Biochemist: The target is an EthD family reductase from Sphingomonas: MITVTITYPNVEGATFDWGYYQRVHLPMVGQKLSPFGLTMASVFRGVDTAGGGKPQFIAMCLLTFADEQSGRNAMESEGAGELGKDVAKFTNIQPVVQFNKPID

The starting binder is a nanobody: QVQLQESGGGLVEAGGSLRLSCLGSGLTRPLDRMGWFRQAPGKEREFVASIIESLGSINYADSVKGRFTISRDNAKNTVYLQMSSLKPEDTAVYYCAGSRRLSAPVWGQGTQVTVSS

Predicted starting complex, target first:
Amino acid sequence: MITVTITYPNVEGATFDWGYYQRVHLPMVGQKLSPFGLTMASVFRGVDTAGGGKPQFIAMCLLTFADEQSGRNAMESEGAGELGKDVAKFTNIQPVVQFNKPID
Amino acid sequence: QVQLQESGGGLVEAGGSLRLSCLGSGLTRPLDRMGWFRQAPGKEREFVASIIESLGSINYADSVKGRFTISRDNAKNTVYLQMSSLKPEDTAVYYCAGSRRLSAPVWGQGTQVTVSS
């Protein structure tokens, strides 16, 4: 299995429309990427750091696929391209996308 | 611990309907995702439908849109797949799958659906 992380760094001047993200963007993620074998999703709002400072990430989205090829196919899909274009509708942040494997 | 058990498969004529059920047991919390996959002989397992609460989405493969409906009964820890306008191409073993956030998915044993022409 493979987990794709999409993180939104809390850069100076960052804006983030939570209403649009939750009501429009996240459902579209499910609809566009589920055909590629999406098996788990987790989404987090940044709160603070352990030292009590501002969060380093405003939001984080973790998407798990059954295998590495499925996750890569999902992120190369037309639907992923549409999701990428939709980012500008809720944030000025450039998300960081990373592929991750479980330790073992 | 968590187990998924499918039921409702069988033989049906083309154009007919079936309702699949998937009962979850061993659950201390509801699963975030529940859904259906299918596998025809000699083919790869393919996505059919899912409900993902963390994304607020109900999702279908293009091949089943308008014909299949997924629904969930949280009180019974059960997910359903209502299949209508069935085609011979829908013949497969149907698997239920579910997961919590940050957990590996759990799979059912599968139920056979056979659509005759």

How does it sit?

Structural biologist: All structures and binding effects here are computed predictions, with nothing measured at the bench. Numbering runs sequentially along each chain, without an antibody scheme.

The nanobody covers a helix, a loop and a strand. In CDR2, Leu55 lies against target Leu26 and Ala41, Ile52 against target Leu38, and Ser57 against target Pro27, while Ser54 and Asn59 supply hydrogen bonds. Framework Phe37 and Phe47 sit around the target loop. Arg33 in CDR1 meets target Leu38 and Thr39, and CDR3 follows the strand.

Biochemist: Does the p.Arg33Ala/p.Leu55Pro variant bind less or more avidly than the starting design?

Structural biologist: Far less avidly, by prediction. Binder Arg33 originally hydrogen-bonds to the target Leu38 backbone, and binder Leu55 bridges helix and strand. The variant has no reliable placement, and neither substitution can be blamed separately.

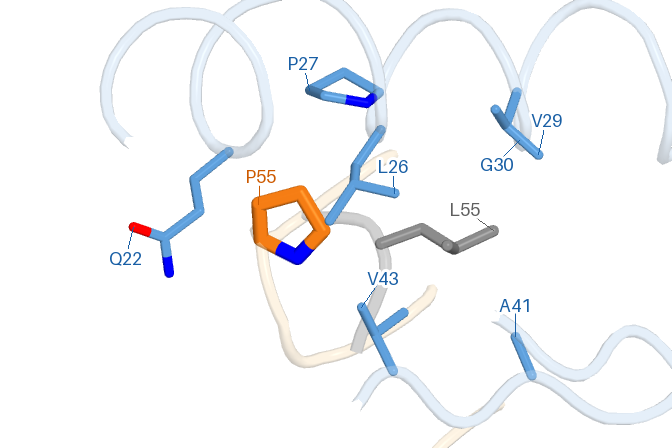
The p.Leu55Pro substitution is overlaid on the earlier pose, old side chain gray and new orange, with target residues including Leu26 and Ala41 in blue. In every panel, a dashed line is a polar contact in that particular model; the text follows the consensus of the predictions, so the two can differ.

Biochemist: Is p.Ile52Leu harmful or helpful?

Structural biologist: Harmful, the prediction suggests. Binder Ile52 rests against target Leu38, whereas with leucine the binding arrangement is uncertain. Both are hydrophobic, so the position of the branch may matter.

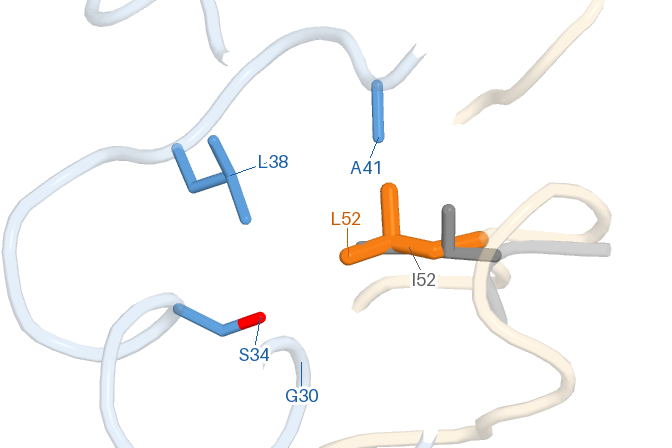
The p.Ile52Leu substitution is shown with target Ser34, Leu38 and Ala41.

Biochemist: Would you expect p.Ala104Gly to destabilise the complex?

Structural biologist: No, I expect it to be greatly stabilised, and this becomes the parent sequence for further substitutions. In CDR3, Ala104 has no steady target contact, and glycine only grazes target Met40. The binder Arg101 backbone gains a hydrogen bond to target Ser42, although binder Phe37 and Ile52 lose their packing. Glycine's flexibility may let CDR3 settle along the strand.

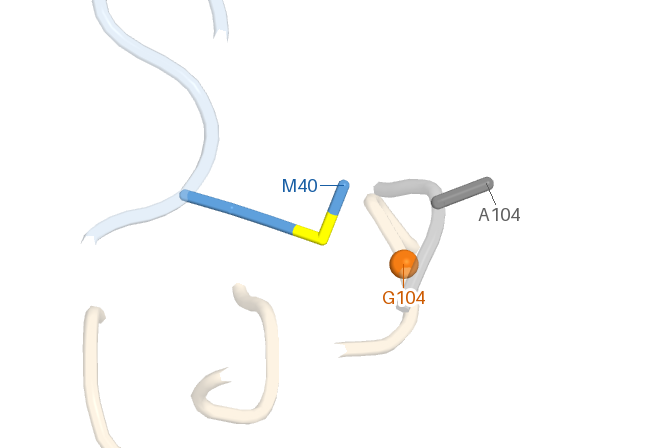
The p.Ala104Gly substitution is shown with target Met40.

Biochemist: With p.Leu55Tyr, is binding tightened or loosened?

Structural biologist: Greatly loosened, by the look of the prediction. Leucine fits against target Leu26 and Ala41, but tyrosine yields no dependable pose. Its ring may be too bulky there.

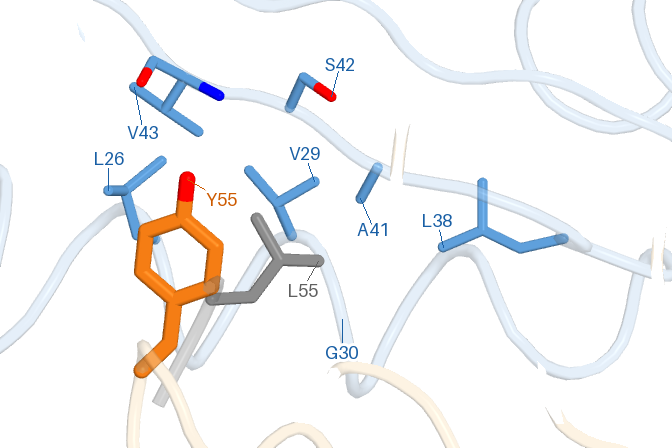
The p.Leu55Tyr substitution is overlaid on the earlier pose beside target Leu26, Val29 and Ala41.

Biochemist: Does p.Arg100Asp make the binder stick better?

Structural biologist: No, predicted binding is worse. Either residue at this CDR3 position merely brushes target Met40, but the binder Arg101 backbone loses its hydrogen bond to target Ser42. The charge reversal may act indirectly, through the loop's shape.

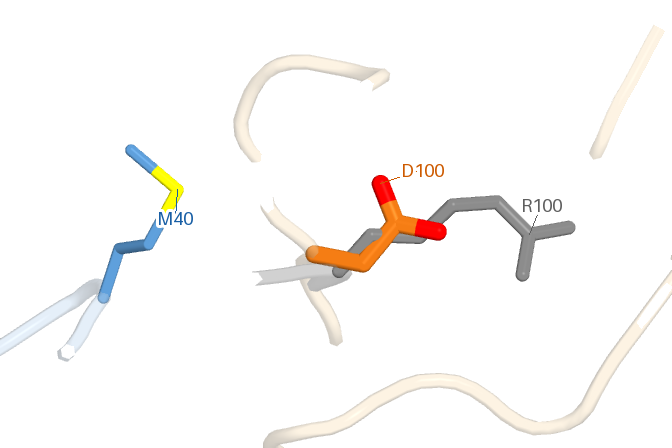
The p.Arg100Asp substitution is shown with target Met40.

Biochemist: If p.Arg33Phe/p.Ser54Thr were the only difference from the parent sequence, would binding remain the same?

Structural biologist: No, it is predicted to increase, and both substitutions join the parent sequence. Binder Phe33 still lies against target Thr39, giving up the hydrogen bond arginine makes to that residue's backbone in the parent. Binder Thr54 keeps serine's bond to the target Ala41 backbone. Elsewhere, binder Asp32 and Ile52 pick up target Met40 and Leu38 respectively, while binder Arg101 loses its bond to target Ser42. Better packing may outweigh the lost bonds, but the credit cannot be divided.

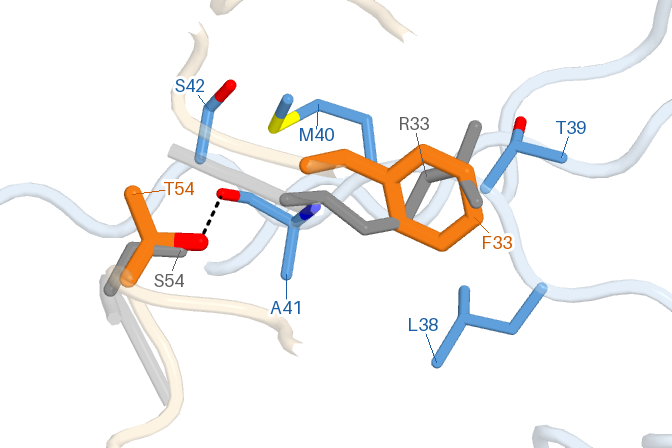
The p.Arg33Phe/p.Ser54Thr substitutions are shown with target Leu38, Thr39 and Ala41.

Biochemist: Does p.Ser57Asn/p.Pro105Asp bind less or more avidly than this parent sequence?

Structural biologist: Much less avidly, as modelled. Binder Asn57 trades serine's packing against target Pro27 for a hydrogen bond to its backbone. In CDR3, Asp105 keeps proline's contact with target Thr39 and adds a hydrogen bond. Polar groups must shed water to form such bonds, which may cost more than it returns.

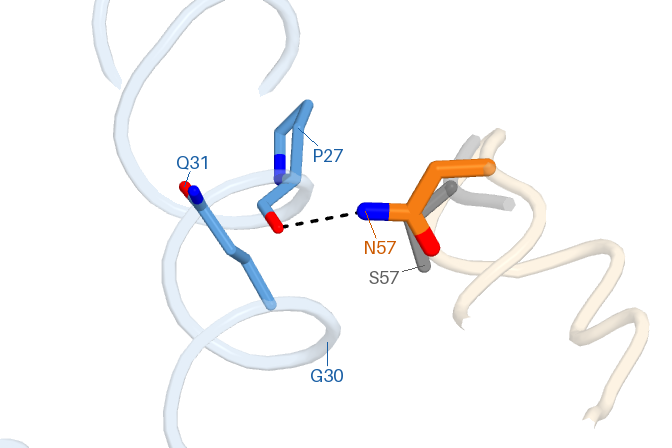
The p.Ser57Asn substitution is shown with target Pro27, Gly30 and Gln31.

Biochemist: Is p.Ser57Asn alone harmful or helpful?

Structural biologist: Very harmful in the prediction, so it needs no second substitution to do damage. Asparagine touches target Pro27 as serine does and also bonds to its backbone, while binder Arg101 gains contact with target Met40. These contacts do not explain the loss.

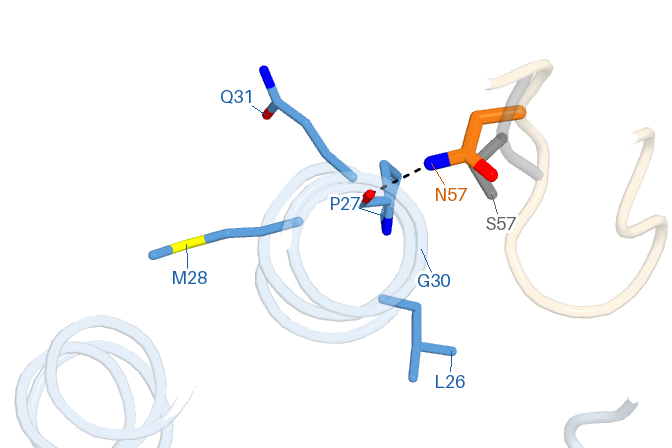
The p.Ser57Asn substitution is shown with target Leu26, Pro27 and Gly30.

Biochemist: Would you expect p.Leu55Tyr/p.Leu102Met to destabilise the complex?

Structural biologist: Yes, I expect severe destabilisation. Binder Tyr55 keeps target Leu26 and Ala41 but exchanges Val29 for Pro27. In CDR3, Met102 reaches target Phe44 and Leu62, losing the bond from leucine's backbone to target Ser42. Binder Ser57 leaves target Pro27, and binder Ser99 loses its bond to the target Thr39 backbone. Tyrosine is a plausible culprit, given its earlier showing alone.

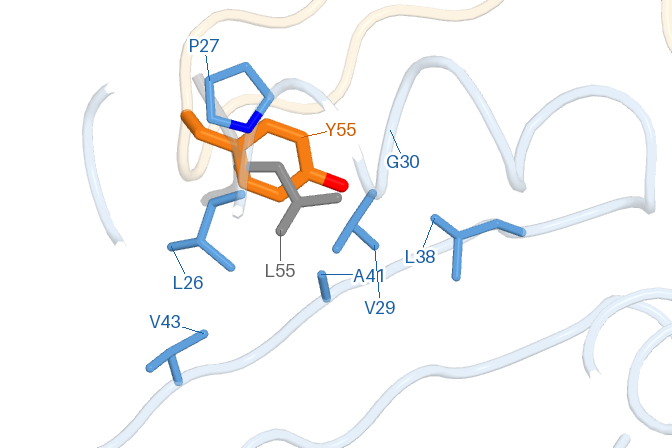
The p.Leu55Tyr substitution is shown with target Leu26, Pro27 and Ala41.

Biochemist: With p.Leu55Ile/p.Ser99Glu, is binding tightened or loosened?

Structural biologist: Loosened, as computed. Binder Ile55 retains target Leu26 and Ala41 but misses Val29. In CDR3, Glu99 bonds to target Thr39 and leans on Met40, replacing serine's bond to the Thr39 backbone. Binder Pro105 also loses contact with that threonine. Either substitution could be disturbing the fit.

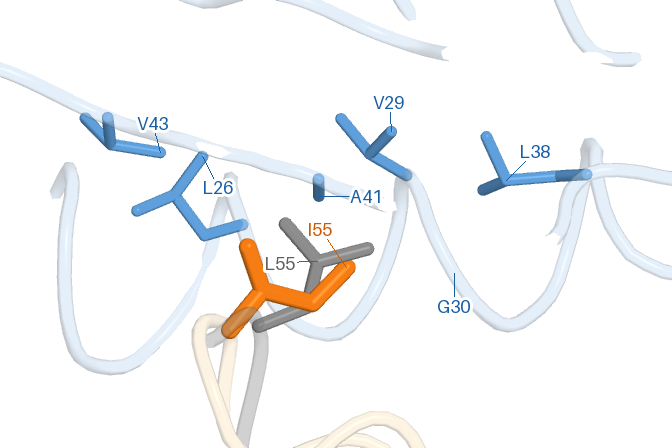
The p.Leu55Ile substitution is shown with target Leu26, Val29 and Ala41.

Biochemist: Does p.Thr54Trp make the binder stick better?

Structural biologist: No, modelled binding is far worse. Tryptophan keeps the bond to the target Ala41 backbone and spreads over target Leu26, Ala41, Ser42 and Val43. However, binder Leu55 loses target Val29 and Ala41, and binder Ile52 loses target Leu38. The large ring seems to displace its neighbours.

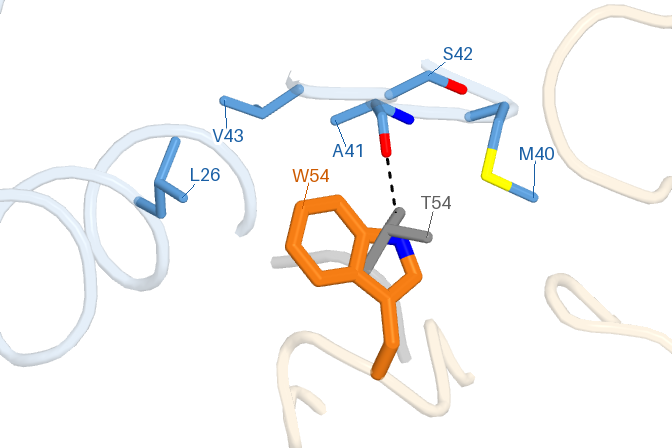
The p.Thr54Trp substitution is shown with target Leu26, Ala41, Ser42 and Val43.

Biochemist: If p.Arg100Asp were the only difference from the present parent sequence, would binding remain the same?

Structural biologist: No, predicted binding increases greatly, and the substitution is carried forward. Binder residue 100 still only skims target Met40. Binder Thr54 exchanges its hydrogen bond for packing against target Ala41, Ser42 and Val43, and binder Asp32 leaves target Met40. The same substitution is unfavourable without p.Arg33Phe/p.Ser54Thr, so context matters, though the contacts do not establish why.

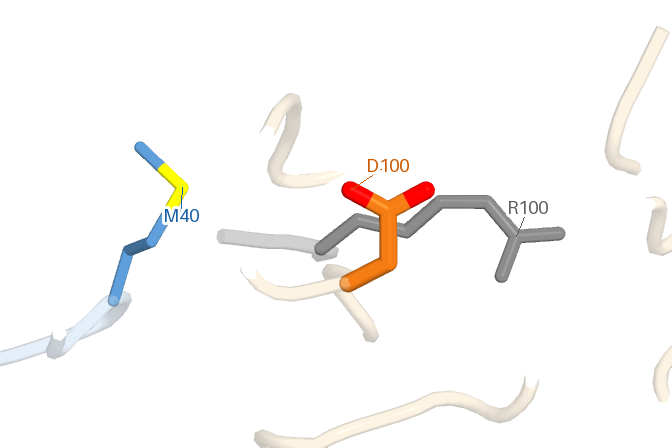
The p.Arg100Asp substitution is shown with target Met40.

Biochemist: Does p.Asn59Ala bind less or more avidly?

Structural biologist: About equally avidly, by prediction, so the parent sequence stays. Binder Asn59 touches target Gly30 and Ser34, and hydrogen-bonds to Ser34 and the Gln31 backbone. Alanine simply rests against target Gln31, but binder Ser50 now bonds to target Ser34, perhaps compensating.

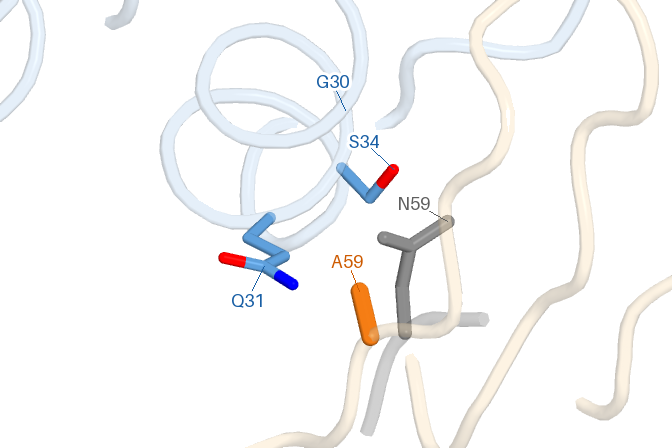
The p.Asn59Ala substitution is shown with target Gly30, Gln31 and Ser34.

Biochemist: Is p.Ser57Asn harmful or helpful in this parent sequence?

Structural biologist: Again predicted to be very harmful. Asparagine keeps serine's contact with target Pro27, bonds to its backbone and also reaches target Gly30. A smaller residue may suit this spot against the helix, but the contacts themselves reveal no fault.

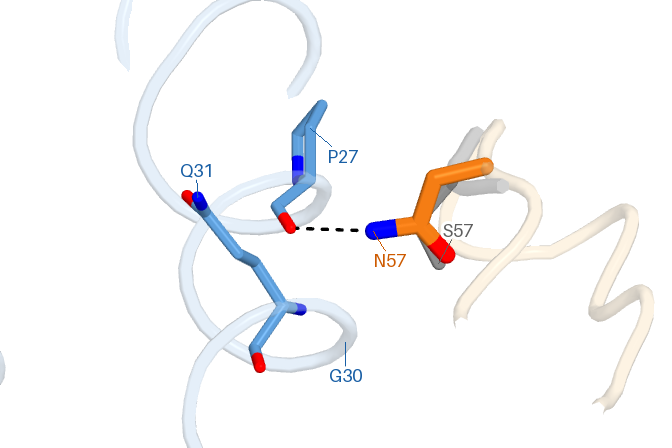
The p.Ser57Asn substitution is shown with target Pro27, Gly30 and Gln31.

Biochemist: Would you expect p.Phe33His/p.Ser99Gly to destabilise the complex?

Structural biologist: Yes, the modelled complex is strongly destabilised. Binder His33 keeps phenylalanine's contact with target Thr39 and adds bonds to the target Leu38 and Thr39 backbone. Binder Gly99 loses serine's bond to that backbone, and binder Arg101 loses the bond to target Ser42 that it has in this parent. CDR3 may lose its anchorage, although neither substitution is isolated.

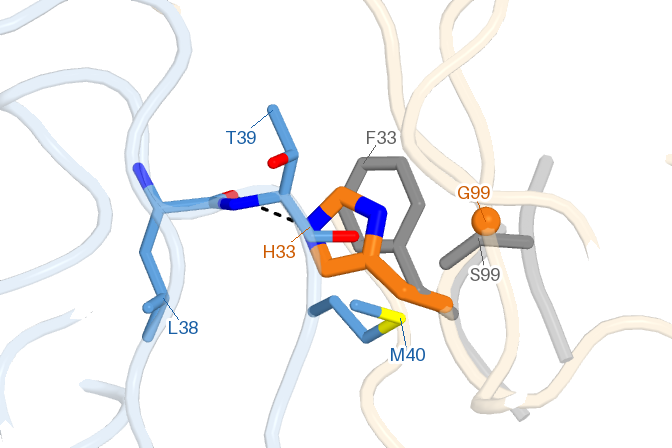
The p.Phe33His/p.Ser99Gly substitutions are shown with target Leu38, Thr39 and Met40.

Biochemist: With p.Leu55Arg/p.Gly56Pro, is binding tightened or loosened?

Structural biologist: Loosened drastically, the prediction suggests. In the parent sequence, Leu55 sits against target Leu26 and Ala41, and Gly56 grazes target Pro27. The variant cannot be placed with confidence. A charge at a hydrophobic patch or a stiffened CDR2 backbone could each be responsible.

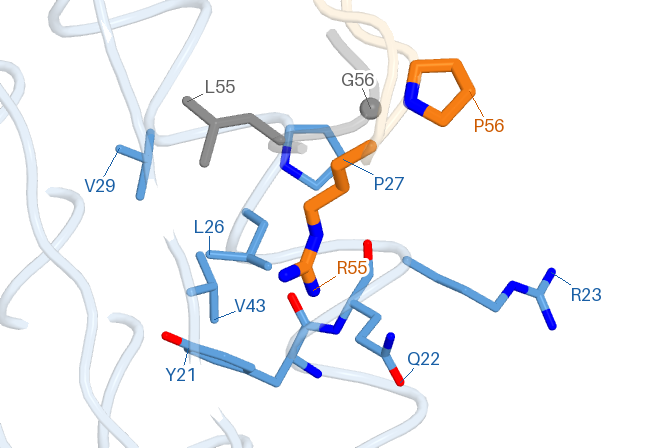
The p.Leu55Arg/p.Gly56Pro substitutions are overlaid on the earlier pose beside target Leu26, Pro27 and Val29.

Biochemist: Does p.Leu55Val make the binder stick better?

Structural biologist: No, computed binding is worse. Valine keeps target Leu26 but loses Ala41, probably being too short to span helix and strand. Binder Thr54 also reverts from packing along the strand to bonding with the target Ala41 backbone.

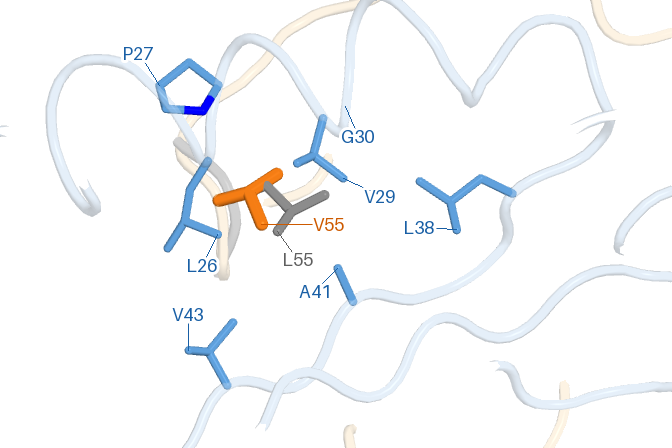
The p.Leu55Val substitution is shown with target Leu26, Ala41 and Val43.

Biochemist: Which design is best overall?

Structural biologist: The one carrying p.Arg33Phe/p.Ser54Thr/p.Arg100Asp/p.Ala104Gly, which has a confidently modelled interface and is predicted to be far better than the start: QVQLQESGGGLVEAGGSLRLSCLGSGLTRPLDFMGWFRQAPGKEREFVASIIETLGSINYADSVKGRFTISRDNAKNTVYLQMSSLKPEDTAVYYCAGSDRLSGPVWGQGTQVTVSS

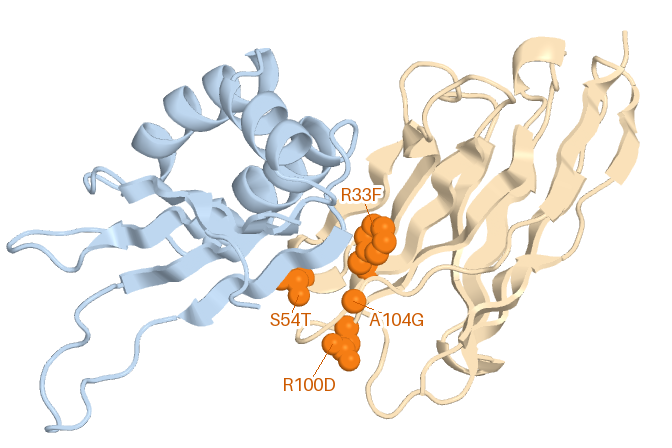
The whole final complex shows the target in pale blue and the binder in pale orange, with side chains that differ from the start as orange spheres.

Biochemist: What does this target want from a binder?

Structural biologist: The predictions favor closely fitted hydrophobic packing from CDR2: Leu55 across target Leu26 and Ala41, Ile52 on target Leu38, a compact Thr54 along the strand, and a small Ser57 against target Pro27. Binder Phe33 and Pro105 rest on target Thr39, with the framework phenylalanines covering target Ser34, Pro35 and Gly37. Binder position 59 tolerates alanine.

In CDR3 they favor hydrogen bonds to the strand from Ser99 and the Arg101 backbone, a flexible Gly104, and Asp100 once Phe33 and Thr54 are present. They argue against tryptophan at binder position 54, shorter or aromatic residues at 55, and asparagine at 57. Extra hydrogen bonds or contacts alone do not ensure better predicted binding, especially when neighbouring residues lose their fit.